# Mutating a minibinder against a MobA-like NTP transferase domain

The target is a MobA-like NTP transferase domain-containing protein from Actinomycetes.

Target sequence: MRGSAMTSVLVRCGGLGSRLGPAGAQRQKTMLELDGTPLLELVLSQACPAVPAPAPIVLLTGHRARDVETAVPGWRHRIDQRIRAIRENAPGPAGVLGVAAQLPAPIVLVSGNVVLPYSLLLPRLLRQWDRDGRPVVAGSSRWCTSRHHTVDAHAGTVTSWHRWPHREGGRYELLDAYLLTTNVLDLMRHAPCAPISHTRALAALVPGGTVAFTEFSGDWLHVETLTDLTVTPSRKAVLCPQQS

Starting binder: SMAEMYKKQFEEAIDKGTPLSKLEDIALDMYFEIDDADSIEDIEEMLETLFDMYVETKSKDIKKALKQLEKDAKVMDKDFYKKVKKVIKKIEKI

Predicted structure:
């Protein structure tokens, strides 16, 4: 079975945090706290139980890597023994590709500053991939940002990709959560003017009808500024449902 | 640097006669990856590169990215914000 045997989770947690101003120089963006808990911890608590062993779970670190690395032993004890940190050797797509080369494909790629119920989302990505082997994107008709691309989809397939700033053309705002297959990773490495981002690689595959779509209609939180951390307890409960 | 990588991609694409939409893909990919830069100094280099790409193409989409970066720069860094404002002034003169 495709999805149950060989997959990896890669969590991006190396961003500069430039939109945090001085706070970004003091603490890695993904280590900012929502109601006393680091964002990255919330992500891991949801994501780890959603992906069965022996799937590797890797934190891709960069800016202020030590902030993340210091927390890993505690997370290995309390959340999941699979959690490891690997420092990126280059920023951007090259850094993702460098670590992905060490991991079994497909790669579930998420961001450590995007909080959502991954316990609900990630199994859907894996089931979709298990069905037909296609890379998977996730999107919501409930738009929560002004910066993400949008897509149209029909019958579980992405039919069009609307690059920002022309995002009003699509119905679904893309979540920053992807299942990247070997052919997507190869395209990132070998496309004209490589390396290219995973979103450019996925967009290039859309006309062929080979990108699967998973709708997610729940809430999600993308933290870029400090004001994004102002979240009610009722919203936090929706973002991070208790798992049992 | 990320700016040098994207600049090289863009220059190769120009030399090969690449359509405008593909040139815009390169520039906007750089814009979206701005937070993955190693330092604010690298972001400043990316600003200069993005402006040069705008001058070359006069792309409305690249101009929109520069204007959005001006809004973002208010919360990023005061010296960087001054540089972005100067770039926006140059664009209005073109």

All structures and binding effects here are model predictions, and experiments might show something different.

## 1. D29N

Binder D29, on helix 2, hydrogen-bonds to target S197 and forms a salt bridge with target R200. With D29N, predicted binding is severely compromised, and the starting design remains the current lead. The model cannot place the mutant reliably. Asparagine keeps aspartate's size but not its charge, which suggests that the charge matters beside R200.

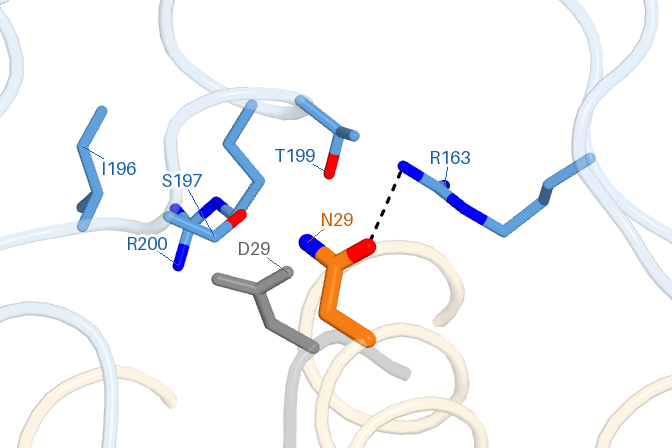
D29N near target S197 and R200, with the old side chain gray, the new one orange and target residues blue. Dashes in these pictures mark polar contacts in a single prediction; the text follows the consensus of the predictions, so the two can differ.

## 2. D35N

Binder D35, on helix 2, hydrogen-bonds to target L16, G17 and S18 and pairs with K29. Per the model, D35N sharply lowers affinity. N35 trades that network for a hydrogen bond to target R19. Backbone NH groups and a lysine suit a carboxylate well, and a neutral amide is probably a poor substitute.

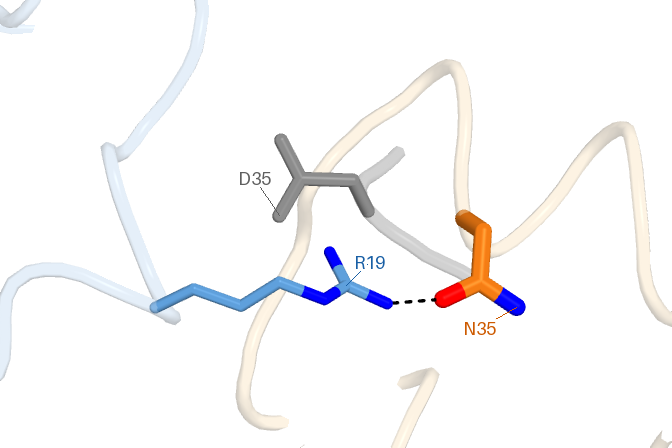
D35N and target R19, with the old binder laid onto the new pose.

## 3. Y6K+D72L

Binder Y6, on helix 1, only grazes target P93, while D72, on helix 4, forms salt bridges with target R19 and R147. Y6K+D72L makes for a much worse predicted binder. No dependable complex emerges. Losing the salt bridges is a plausible cause, but the mutations are not tested separately.

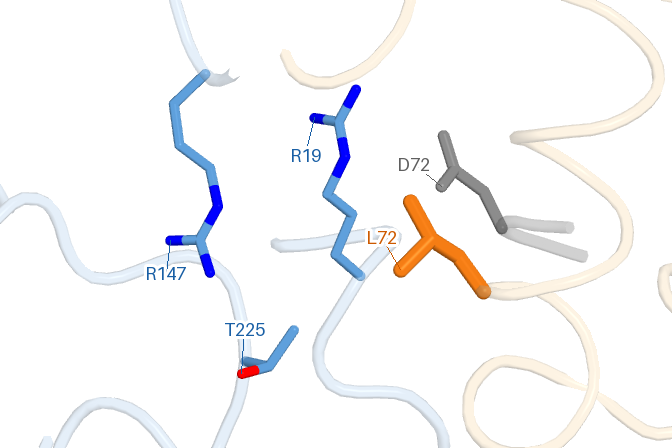
D72L with target R19 and R147.

## 4. E33R

Binder E33, on helix 2, forms a salt bridge with target R12. Versus the current lead, E33R is expected to bind far worse. Its position on the target is uncertain. The mutation puts a bulky positive side chain opposite another arginine, likely turning attraction into repulsion.

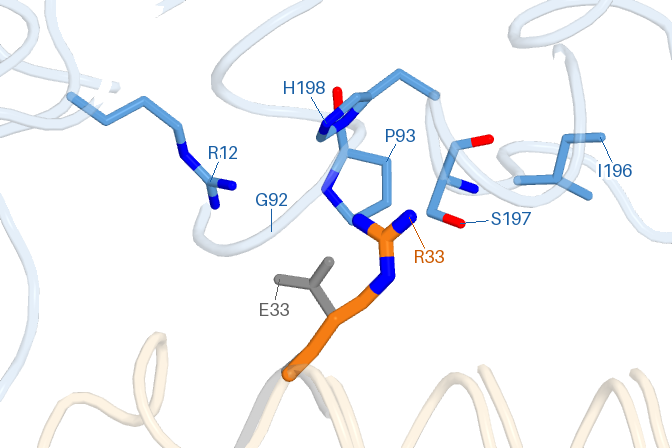
E33R near target R12, with the mutant laid onto the earlier design's pose.

## 5. D35M

Binder D35 ties into the target's L16–S18 stretch and K29. With D35M, the predicted verdict is greatly worsened binding. The model finds no convincing arrangement. Methionine offers neither charge nor strong hydrogen bonds, so, together with D35N, this points to a need for the carboxylate.

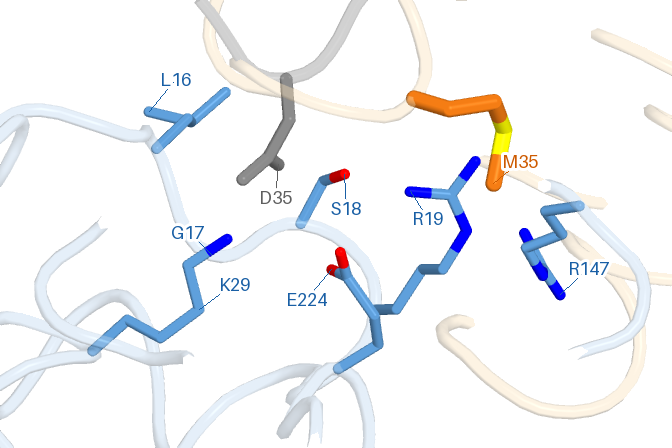
D35M near target L16, G17, S18 and K29, with the mutant laid onto the earlier design's pose.

## 6. M76S

Binder M76, on helix 4, lies against target S18 and R19. If M76S were made, binding would probably weaken. S76 touches only R19, and binder D35 loses its backbone hydrogen bonds to target G17 and S18 while gaining a salt bridge to R19. Methionine's long side chain may help seat this stretch of the target.

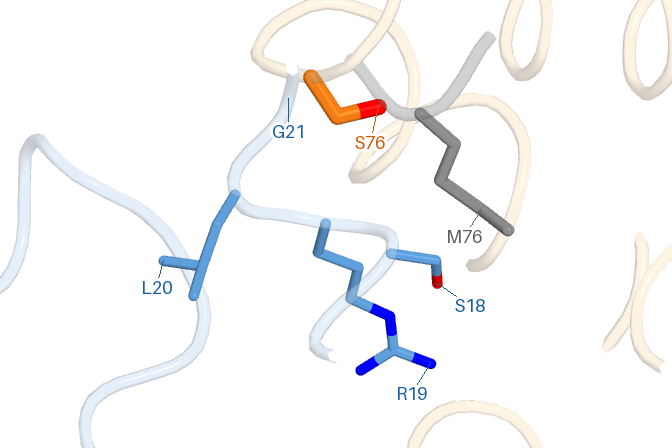
M76S with target S18 and R19.

## 7. E12Y+K64I

Binder E12, on helix 1, has no lasting target contact, and K64, on helix 4, rests against target P165. Per the model, E12Y+K64I boosts affinity, and this mutant becomes the current lead. Y12 reaches target P192 and C193, I64 covers target W164 as well as P165, and binder M5 and Q9 pick up target A194. Both mutations bring greasier side chains to nonpolar surfaces, a likely benefit, though neither can be credited alone.

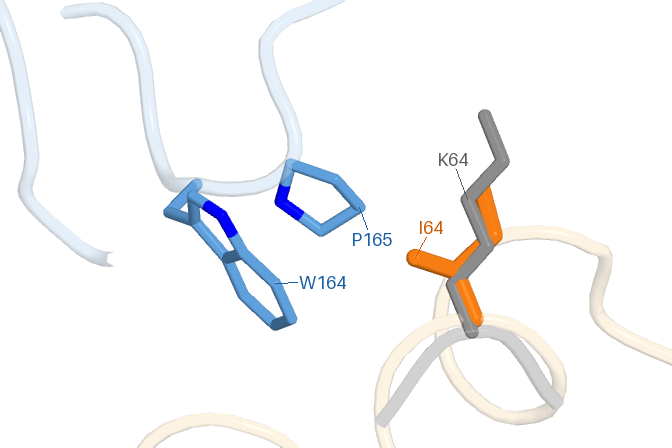
K64I with target W164 and P165.

## 8. Q9K+D29Y

Binder Q9, on helix 1, hydrogen-bonds to target R200 and the backbone of A194 and P195, while D29 engages target S197 and R200. Q9K+D29Y makes for a far poorer binder in the prediction. No trustworthy pose results. Removing an acid and adding a base near R200 could both hurt, and D29N already suggests that losing the acid may be enough.

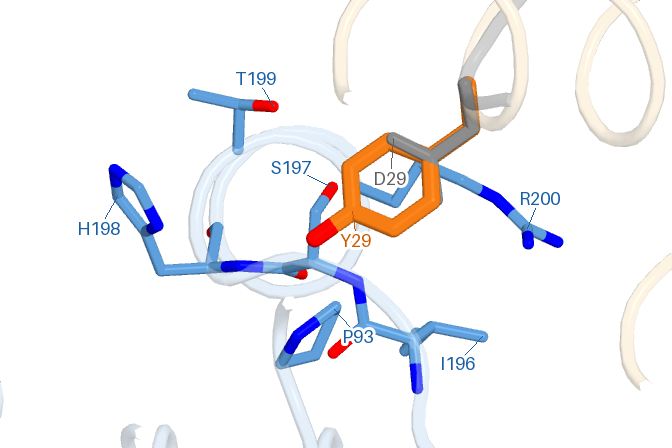
D29Y near target S197 and R200, with the mutant laid onto the earlier design's pose.

## 9. L28I

Binder L28, on helix 2, leans on target R163. Versus the current lead, L28I is predicted to bind better, so it joins E12Y+K64I in the new lead. I28 touches both R163 and W164 of the target, binder F32 gains target H148, and binder S21 recovers a hydrogen bond to R163. Leucine and isoleucine are isomers, so the advantage probably comes from shape, with the earlier branch fitting better beside the tryptophan.

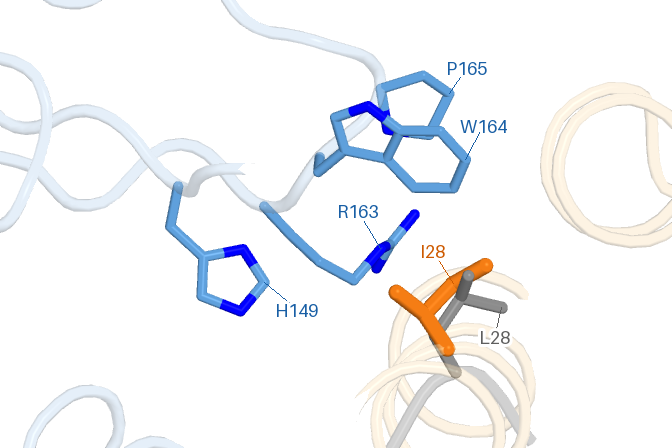
L28I with target R163 and W164.

## 10. D29E+S39A

In the current lead, binder D29 hydrogen-bonds to target S197 and contacts R200, while S39, in a loop, brushes target L16. The computed verdict on D29E+S39A is much weaker binding. E29 keeps the hydrogen bond and forms a salt bridge with R200, but A39 has no stable contact, and binder D35 loses its packing against target L16 and its hydrogen bond to the S18 backbone. Charge alone may not suffice at 29: the longer acid could shift helix 2, although S39A may be responsible instead.

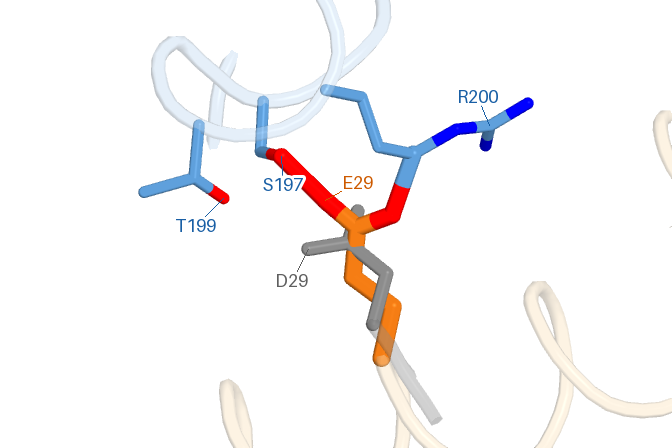
D29E with target S197 and R200.

## 11. Y31F

Binder Y31, on helix 2, sits against target R147 and W164. If Y31F were made, predicted binding would be essentially untouched, so the lead stays. F31 keeps both contacts, although those of binder D35 rearrange. The ring appears to do the work here, with little help from the hydroxyl.

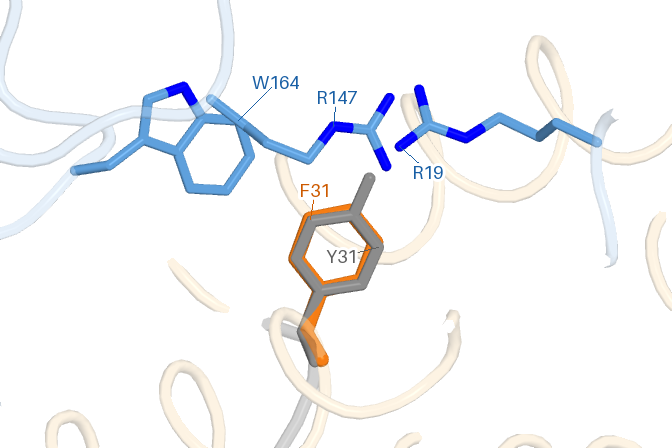
Y31F with target R147 and W164.

## 12. D25V

Binder D25, on helix 2, forms a salt bridge with target R163. Per the model, D25V lowers affinity. V25 touches target R163 and R200, but the salt bridge is gone, as is binder S21's hydrogen bond to R163. Nonpolar contact with arginines apparently does not repay the lost charge pairing.

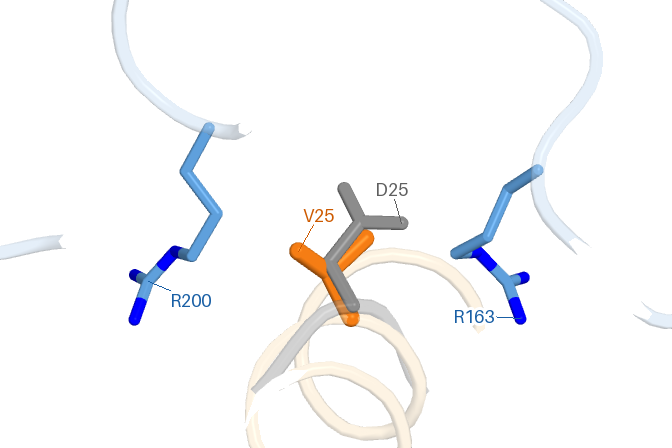
D25V with target R163 and R200.

## 13. M2Y+I28D

Binder M2, on helix 1, covers target P91 and G92, and I28 nestles against target R163 and W164. M2Y+I28D makes for a much worse binder, as modelled. Y2 keeps its neighbors and adds a hydrogen bond to the G92 backbone. D28 hydrogen-bonds to target H149 and still touches R163, but leaves W164. Putting a charge in this nonpolar spot is the likelier culprit, though M2Y cannot be cleared.

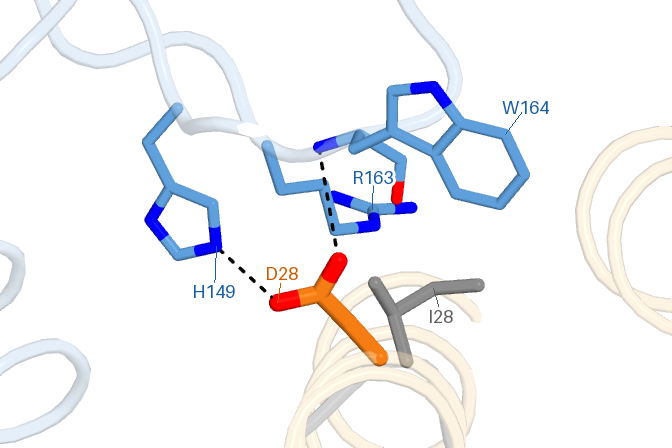
I28D with target H149, R163 and W164.

## 14. K8Y+I26T

Binder K8, on helix 1, and I26, on helix 2, make only glancing contact with target C193 and R200, respectively. K8Y+I26T is expected to bind about as well as the current lead, and is not kept. Y8 settles against C193 and T26 stays marginal, while binder Q9 loses its hydrogen bonds to the target's A194 and P195 backbone. Gains and losses may cancel, or these edge positions may matter little.

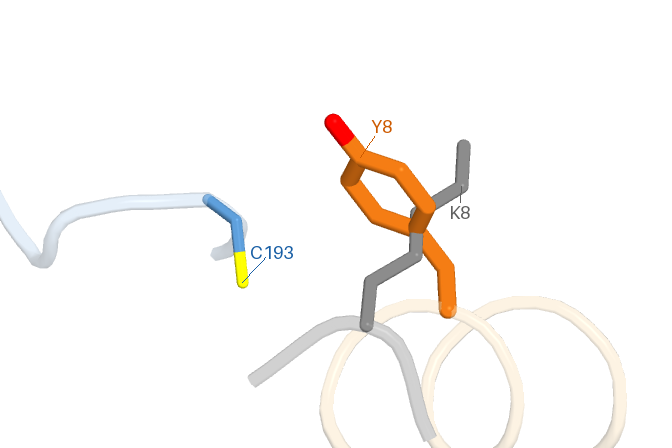
K8Y with target C193.

## 15. D72F+M76L

Binder D72 pairs with target R19 and R147, and M76 contacts target S18 and R19. For D72F+M76L, the predicted verdict is worsened binding. F72 lies against S18 and R19 without salt bridges, and L76 retains only S18. This fits the earlier mutants at both positions, suggesting a preference for an acid at 72 and methionine at 76, but the blame cannot be divided.

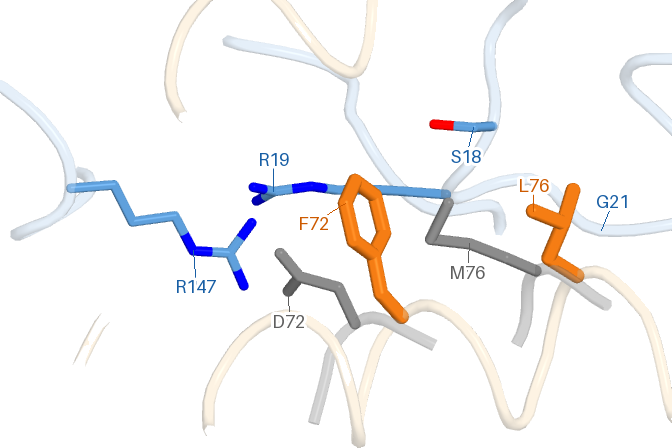
D72F+M76L with target S18, R19 and R147.

## 16. D38Y

Binder D38, in a loop, touches target P91 and sits near the like charge of target E88. If D38Y were made, binding would probably be about the same, so the lead is unchanged. Y38 removes the like-charge pairing, contacts target G62 and P91, and hydrogen-bonds to E88 and the A90 backbone. Small losses elsewhere might offset this, but the contacts do not clearly explain the flat result.

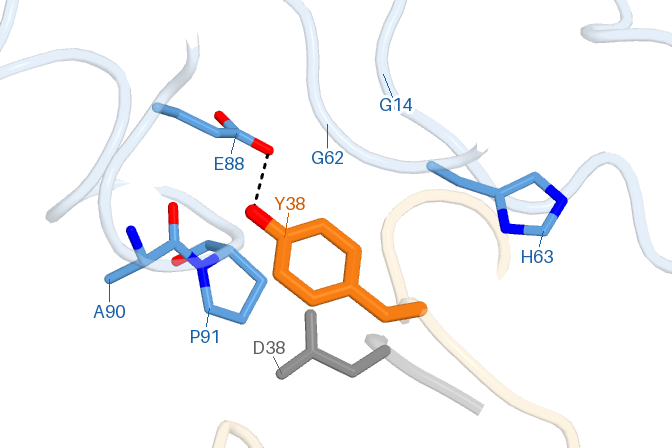
D38Y with target G62, E88, A90 and P91.

## 17. E33D

Binder E33 is salt-bridged to target R12. Per the model, E33D hardly alters affinity, and it is not carried forward. The shorter D33 loses the bridge and just skims target G92 and P93. That bridge therefore seems dispensable, perhaps because binder D36 also pairs with R12. The damage from E33R more likely reflects the added positive charge or bulk.

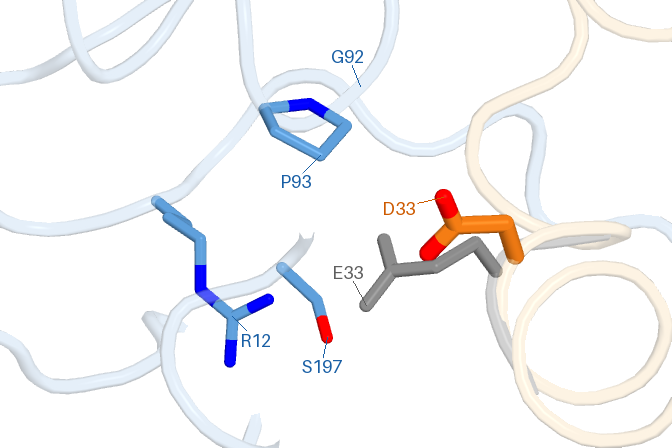
E33D with target R12, G92 and P93.

## The final design

The best design overall is E12Y+L28I+K64I, which has a confidently modelled interface and is predicted to bind better than the start.

Final binder: SMAEMYKKQFEYAIDKGTPLSKLEDIAIDMYFEIDDADSIEDIEEMLETLFDMYVETKSKDIKIALKQLEKDAKVMDKDFYKKVKKVIKKIEKI

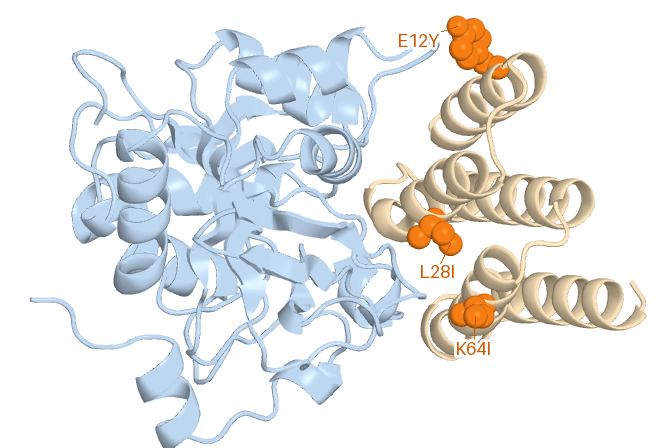
The whole final complex, with the target pale blue, the binder pale orange and side chains that differ from the start as orange spheres.

## What this target wants from a binder

The predictions favor acids facing the target's basic residues. The most sensitive are on helix 2: binder D29, at target S197 and R200, and binder D35, at target L16–S18 and K29. Even asparagine is heavily penalized at either. Binder D25 is worth keeping opposite target R163, as is probably D72 opposite R19 and R147. Binder position 33 accepts either acid.

They also favor well-fitted nonpolar side chains around target W164 and P165: isoleucine at binder position 28 and tyrosine or phenylalanine at 31. Binder I64 on that same patch and Y12 at target P192 and C193 are supported as a pair. Methionine is preferred at binder position 76, against target S18 and R19.

The modelled results argue against neutralizing the key acids, placing arginine at 33, shrinking 76 to serine and, less certainly, lengthening 29 or putting a charge at 28. Extra contacts at the edges, as tyrosines at binder positions 8 and 38 make, bring no predicted gain in these mutants.